# Mutating a nanobody against MopA

The patch of MopA that this nanobody covers is part helix and part loop, with aromatic and aliphatic side chains set among polar and charged ones. MopA, our target, is a bacterial molybdenum-pterin-binding protein. The structures here are predictions, and every effect on binding is a computed judgement of the modelled interface, with nothing measured.

Target sequence: MSQPPVLRLRIVFPGHGMVGPGKAELLRRISETGSIAAAGRAMGMSYKRAWQLVDTMNAMFGEPVVISTRGGTKGGGAEVTDTGRAVLDAYAGAVAAAEKASAAEVARMADLLGDMSGGK

Starting nanobody: QVQLVESGGGLVQPGGRLRLSCAASGFTSSGGVMQWYRQSPGTERELVAAILLKFGLFDYGDSVKGRFTISRDNAKTTVYLEMNSLKPEDTATYYCSAMTKDGDYWGRGTQVTVSS

Predicted structure:
């Protein structure tokens, strides 16, 4: 098992909720696909859970992060709002900053991982 | 206690249109997601459309996006599926479904057949 370490960041806003990898990934995939269903499938997430996460995020911020539009040949559906984009961008920036700042300590923990009797 | 009854199915030619209705009884308007699924013999159920009754947020399956429109009445007791530009591959039994915090509910289905 020599895959690189993965940093999973949860940002808790007391009294409001939290943003973590699942909500961020769902927003990103909705932005890419225009569909809650497609986004959930891509993540192996049940459709019921995908709707619950969107509903939670829409309640969490002062404006909705996902809305729907109607369209004929344009194929209306789900869209990530400017607020949702701002949340996604801020979360990605926070993860990138944390990855950079923590790299040495994560490497130190990786050196301590158990393997074939480890350190020579 | 929650009952869902579909109507509006039938036989239609390619390129035609139909409007399906799902009448709900014993249903409260808060917190539920109403859905249309379809199934052809030998296939798995496929999501067609969904709408969150509380806010009117909706979503479509890829194969019907741009051709079908989900909506609800003002009282939120009936959900509609407007089906335009129908194709033979839209032939299926269409089911109304409700996802709620207390459980999932299904109607008996209505048949849509698209054929010359």
């Amino acid at each position: 098992m020599s895959q690189p370490p993965v940093l999973r960041l949860r940002i808790v806003f007391p009294g409001h909720g939290m943003v973590g990898p699942g909500k961020a990934e769902l927003l990103r995939r909705i932005s890419e696909t225009g569909s809650i269903a497609a986004a959930g499938r891509a993540m192996g997430m049940s459709y019921k859970r995908a709707w619950q996460l969107v509903d939670t995020m829409n309640a969490m911020f002062g404006e909705p992060v996902v809305i729907s539009t109607r369209g004929g040949t344009k194929g209306g559906g789900a869209e990530v709002t400017d607020t949702g984009r701002a949340v996604l961008d801020a979360y990605a920036g926070a993860v990138a900053a944390a990855e950079k700042a923590s790299a040495a300590e994560v490497a130190r923990m990786a050196d301590l991982l158990g393997d074939m009797s480890g350190g020579k | 206690q929650v009952q869902l009854v579909e109507s509006g199915g039938g036989l239609v030619q390619p390129g035609g249109r139909l409007r399906l209705s799902c009448a709900a009884s014993g249903f409260t308007s808060s917190g539920g997601v109403m859905q249309w699924y379809r199934q052809s013999p030998g296939t798995e159920r496929e999501l067609v459309a969904a709408i969150l009754l509380k806010f009117g947020l909706f979503d479509y399956g890829d194969s019907v996006k741009g051709r079908f429109t989900i909506s609800r009445d003002n009282a939120k007791t009936t959900v509609y599926l407007e089906m335009n530009s129908l194709k033979p591959e839209d032939t299926a039994t269409y089911y109304c479904s409700a996802m709620t915090k207390d459980g999932d509910y299904w109607g008996r289905g209505t048949q849509v057949t698209v054929s010359s």

Residues are numbered sequentially along each chain, without an antibody numbering scheme. Each mutant is compared with the parent sequence, meaning the best design so far.

## F58->L/D59->N

What happens when two CDR2 neighbours change together? F58->L/D59->N makes the modelled interaction much weaker. In the parent, binder F58 lies along target S68, T69 and R70, while binder D59 hydrogen-bonds to target S35, Y47 and the backbone of I36 and A37. The mutant gives up both a ring and a charge, and has no reliable placement.

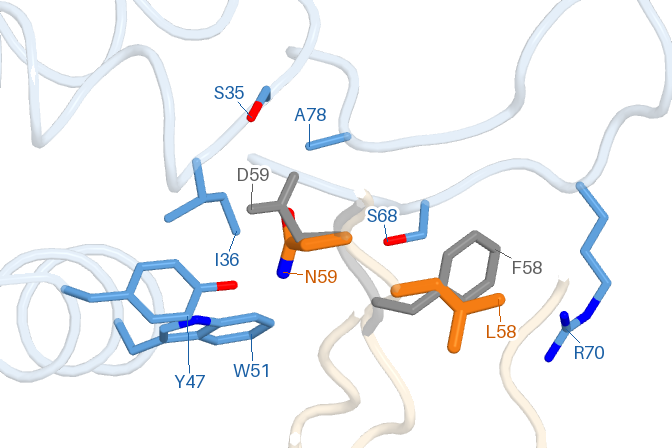
F58->L/D59->N laid onto the parent's pose near target S35, Y47 and S68, with old side chains gray, new ones orange and target residues blue. The close-ups each come from a single predicted structure, whose polar contacts are dashed; a bond that most other predictions lack is treated as absent in the text.

## D59->R

Can the charge at position 59 be reversed? D59->R is expected to reduce affinity sharply, and the model finds no convincing pose. Aspartate is well suited to accepting hydrogen bonds from the backbone NH groups of target I36 and A37. Arginine is a long, positive donor and probably cannot take over that job.

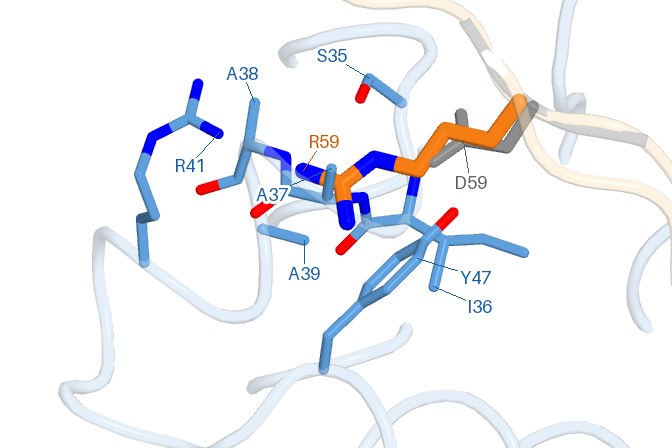
D59->R laid onto the parent's pose beside target S35, I36, A37 and R41.

## Q35->L/L52->V

How about leucine in CDR1 with valine in CDR2? With Q35->L/L52->V, the modelled interaction gets weaker. Binder Q35 and L52 originally rest against target Y47 and W51, respectively. Either mutation could disturb the fit to these rings, but the mutant's position is too uncertain to tell.

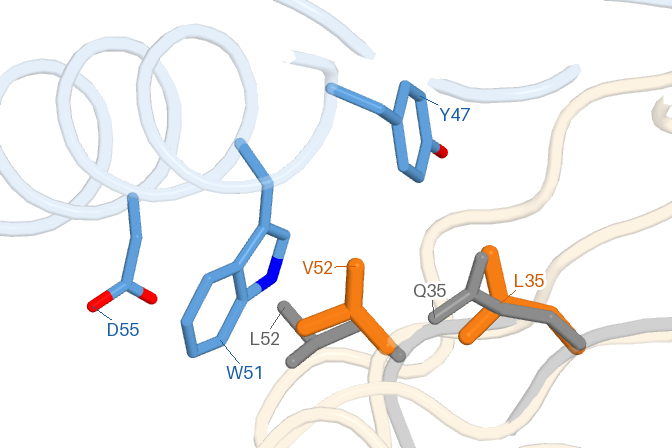
Q35->L/L52->V with target Y47, W51 and D55.

## T100->N

Does it matter which small polar residue sits here in CDR3? T100->N is expected to reduce affinity. Binder T100 hydrogen-bonds to target K48 through its backbone, which asparagine could also do. The mutant has no dependable pose, and the contacts do not explain why.

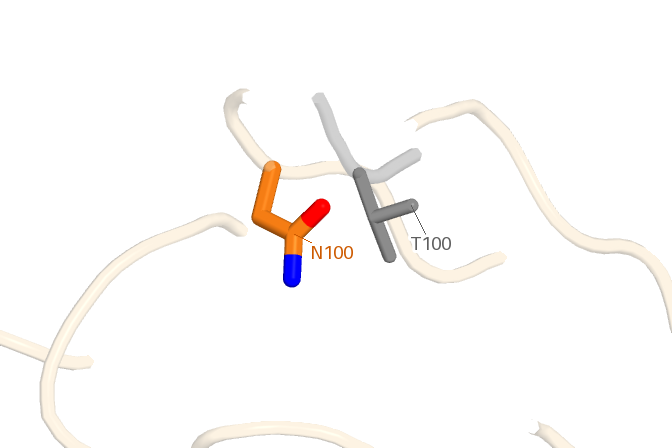
T100->N, with no target residue close enough to be drawn.

## L52->V

What does valine at 52 do alone? L52->V leaves the modelled interaction far weaker, a larger drop than it gives alongside Q35->L. No clear binding arrangement emerges. Valine is a carbon shorter than leucine and may fail to reach target W51.

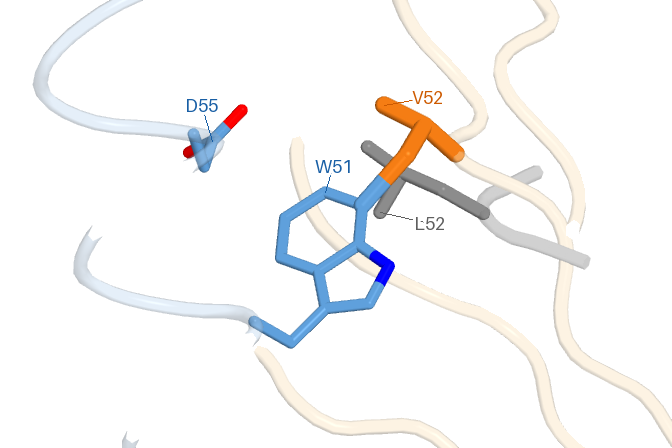
L52->V near target W51 and D55.

## L52->P

And proline in the same place? L52->P is also expected to reduce affinity, and the docking is uncertain. Like valine, proline has less reach toward target W51. It also removes a backbone NH and could distort CDR2.

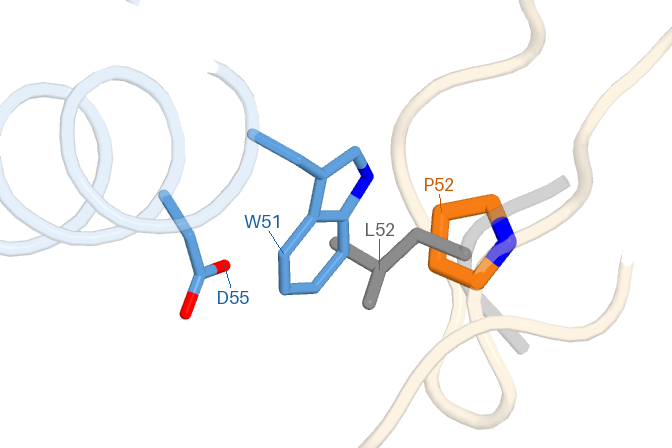
L52->P near target W51 and D55.

## F58->L/D59->G

What if leucine at 58 is paired with glycine? F58->L/D59->G greatly weakens the modelled interaction, leaving no trustworthy pose. Glycine has no side chain to offer target S35, I36 and A37, and leucine has less flat surface for the target's S68–R70 loop. Either loss could contribute.

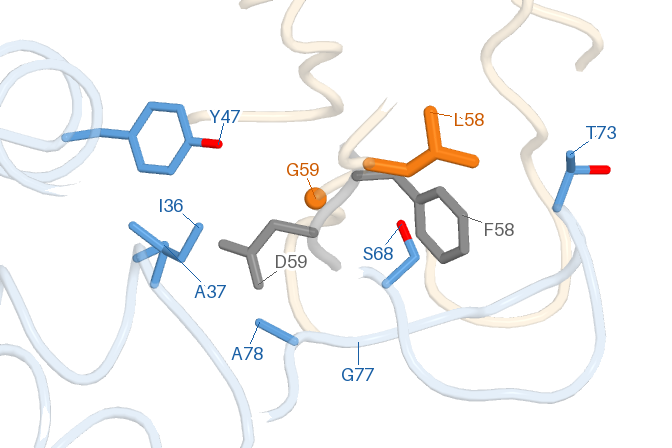
F58->L/D59->G with target I36, A37, Y47 and S68.

## F55->L/D59->S

How do two smaller CDR2 side chains fare? A large loss of affinity is predicted for F55->L/D59->S, which the model cannot place reliably. Binder F55 only grazes target D55, whereas binder D59 is closely engaged. That makes the short, neutral serine the likelier cause, though the pair cannot prove it.

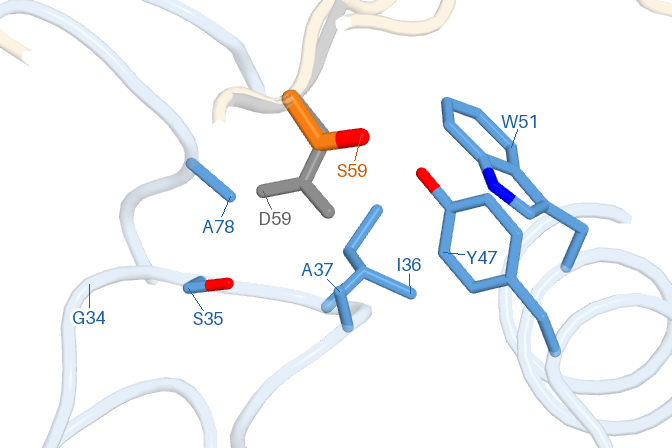
D59->S laid onto the parent's pose near target S35, I36, A37 and Y47.

## A50->Y/D59->S

What if that serine comes with a ring at CDR2 position 50? Under A50->Y/D59->S, the modelled interaction gets much weaker and the pose is unresolved. Binder A50 tucks against target Y47 and W51, where tyrosine may not fit. The carboxylate at binder position 59 is missing too.

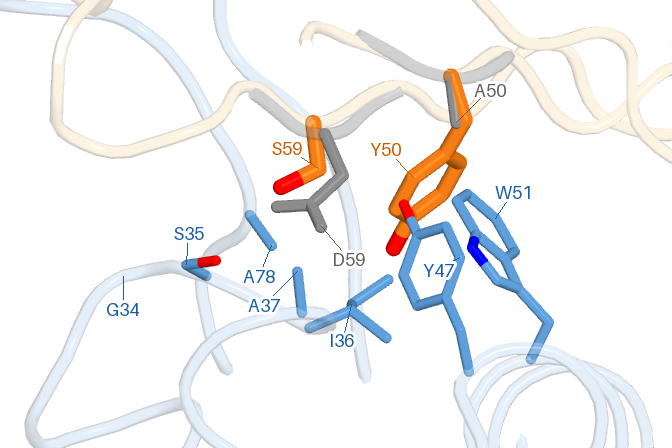
A50->Y/D59->S laid onto the parent's pose near target S35, Y47 and W51.

## L57->T/F58->W

Can CDR2 take threonine and tryptophan side by side? L57->T/F58->W is expected to reduce affinity, with no settled pose. Binder L57 touches target W51, V66, I67 and S68, a largely greasy surface that may suit threonine poorly. Tryptophan could also be too bulky next door.

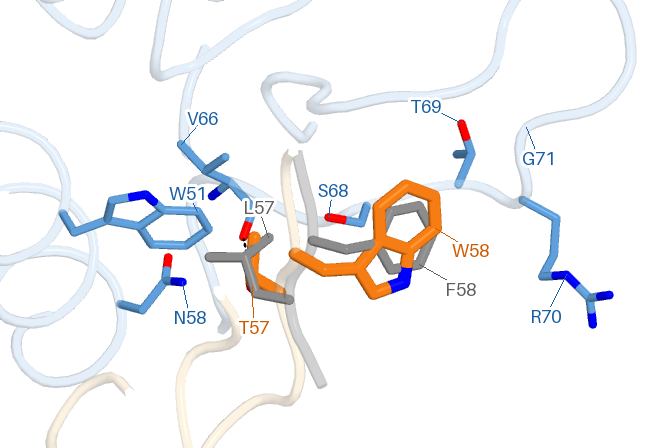
L57->T/F58->W with target W51, V66, S68 and R70.

## A50->F/F58->D

What about adding a ring at 50 and removing one at 58? A50->F/F58->D weakens the modelled interaction severely. Phenylalanine may crowd target Y47 and W51, while aspartate gives up the broad face that binder F58 presents to the target loop. Without a credible pose, both remain inferences.

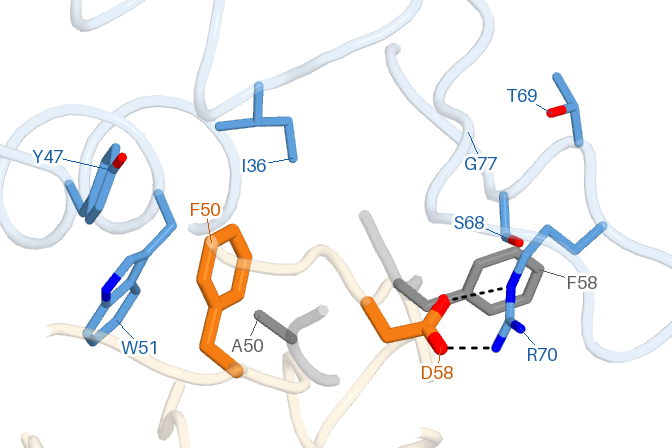
A50->F/F58->D with target Y47, W51, S68 and R70.

## L57->I

Does swapping leucine for its isomer register? With L57->I, the modelled interaction gets much stronger, and this mutant becomes the parent sequence. Binder I57 keeps target V66 and I67 but lets go of W51 and S68. Binder L52 now reaches target I36 and V54, and binder F55 settles against target D55. Meanwhile, binder A50 and D59 lose target W51, and binder F58 loses target T69.

Isoleucine branches close to the backbone while staying fully nonpolar, so it may seat CDR2 better, although the contacts alone do not explain so large a gain.

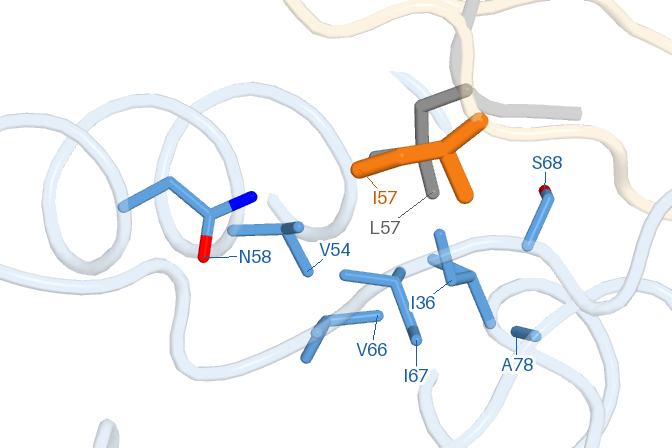
L57->I with target V54, V66, I67 and S68.

## F55->W/T100->N

What does tryptophan in CDR2 do together with asparagine in CDR3? F55->W/T100->N is expected to enhance affinity, and both mutations join I57 in the parent sequence. Binder W55 keeps phenylalanine's contacts with target D55, N58 and A59, extends to P64, and hydrogen-bonds to D55, plausibly through its indole NH. Binder N100 makes a backbone hydrogen bond to target K48, which T100 only brushes in the I57 parent.

Binder A50 and I57 also regain target W51, while binder L52 trades target I36 and V54 for D55. T100->N alone is unfavourable in the starting design, but the background differs here, so neither mutation can take sole credit.

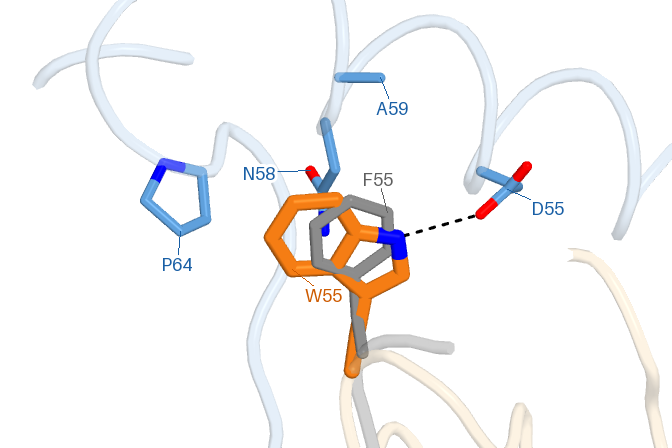
F55->W with target D55, N58, A59 and P64.

## L52->F/F58->L

What if positions 52 and 58 exchange side chains? The modelled interaction gets weaker with L52->F/F58->L. Binder F52 spreads over target I36, Y47, W51 and V54, where leucine meets W51 and D55. However, binder L58 keeps only its backbone hydrogen bond to target S68, losing the ring's contact with S68–R70, G76 and G77. That loss may outweigh the gain, and the parent stays.

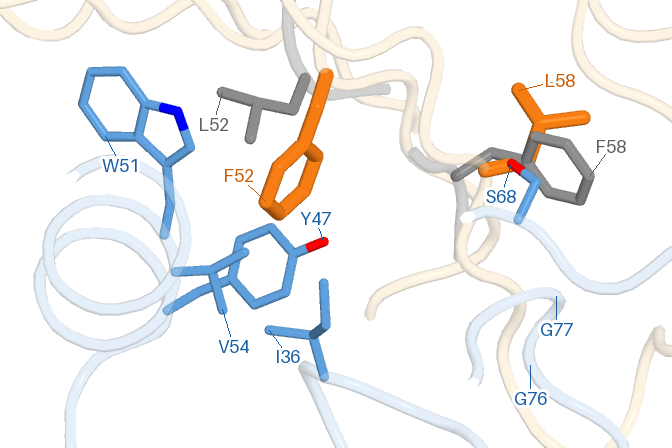
L52->F/F58->L with target I36, Y47, W51, S68 and G77.

## A50->F

What does phenylalanine at 50 do by itself? A50->F is expected to reduce affinity substantially. The new ring touches target I36 instead of Y47 and W51, and binder I57 and D59 also lose target W51. The added bulk seems to push the surfaces out of register.

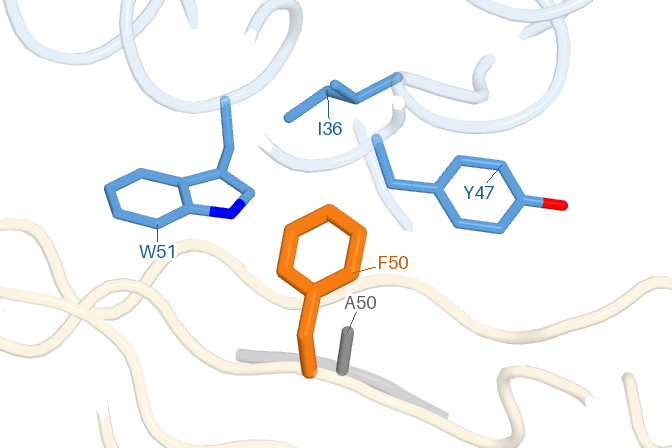
A50->F with target I36, Y47 and W51.

## A50->L/D59->W

How do larger hydrophobic residues fare at both 50 and 59? A50->L/D59->W makes the modelled interaction far weaker, with no reliable docking. Leucine probably crowds target Y47 and W51, and tryptophan cannot accept the hydrogen bonds that aspartate receives from target I36 and A37.

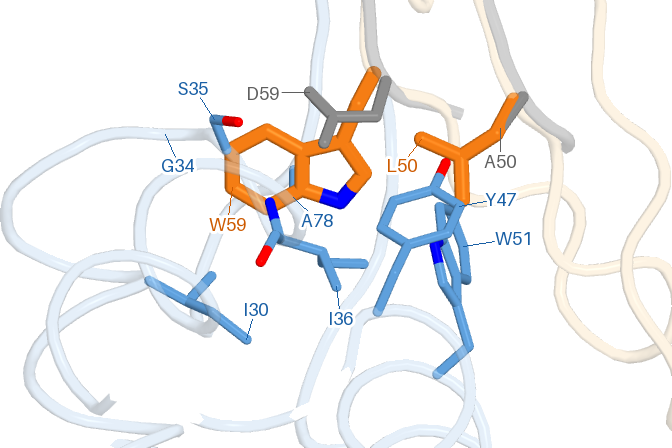
A50->L/D59->W laid onto the parent's pose near target S35, I36, Y47 and W51.

## L52->F/K101->Y

What if phenylalanine at 52 is paired with tyrosine in CDR3? L52->F/K101->Y is expected to enhance affinity, and both mutations are kept. Binder F52 again covers target I36, Y47, W51 and V54, this time with binder F58 intact. Binder K101 has no stable target contact, whereas Y101 leans on target W51 and Q52 and hydrogen-bonds to target D55.

Binder D59 gains a hydrogen bond to target Y47, and binder D62 forms a salt bridge with target R41. The new rings appear to take over target W51 from binder A50, I57 and D59, though their separate contributions are unknown.

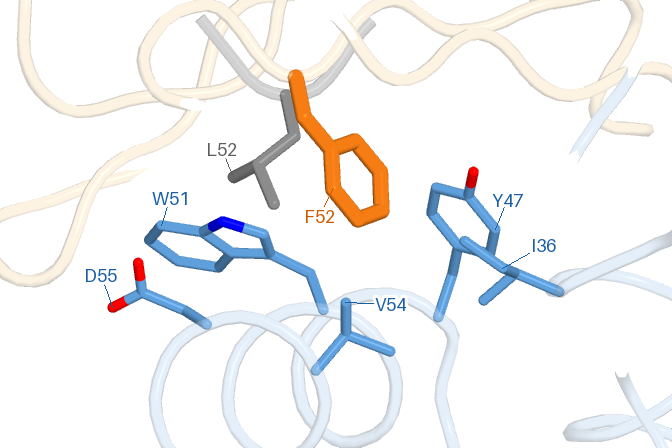
L52->F with target I36, Y47, W51, V54 and D55.

## The best design

The best design carries L52->F/F55->W/L57->I/T100->N/K101->Y. Its interface is predicted with confidence, and its modelled interaction is much stronger than the starting nanobody's.

Final sequence: QVQLVESGGGLVQPGGRLRLSCAASGFTSSGGVMQWYRQSPGTERELVAAIFLKWGIFDYGDSVKGRFTISRDNAKTTVYLEMNSLKPEDTATYYCSAMNYDGDYWGRGTQVTVSS

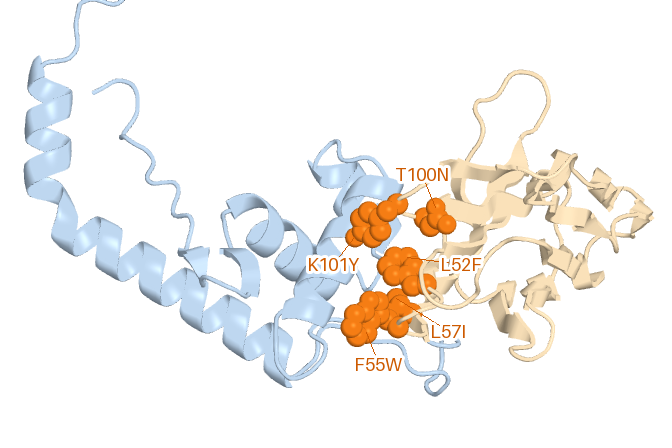
The final complex, with MopA pale blue, the nanobody pale orange and side chains that differ from the start as orange spheres.

## What MopA wants from a binder

The predictions favor generous nonpolar cover for target Y47 and W51, supplied by binder V33, L47, A50, F52, M99 and Y101. Size has to suit the position: alanine at binder 50, where every larger residue tried belongs to a mutant with lower predicted affinity, and leucine or phenylalanine at 52, avoiding valine and proline.

Along the target's V66–R70 stretch, they favor isoleucine at binder 57, the clearest gain from a single mutation, and keeping phenylalanine at 58, although its replacements are only tested in pairs. Binder W55 and Y101 offer rings that can also hydrogen-bond to target D55. At binder 100 the contact with target K48 uses the backbone, and no side-chain preference is established.

Finally, the predictions favor keeping aspartate at binder 59, facing target S35, I36, A37 and Y47. Every mutant that replaces it, whether with something neutral, positive or bulky, is expected to bind far more weakly. Binder D62 and D104 complete the modelled interface with salt bridges to target R41 and K48.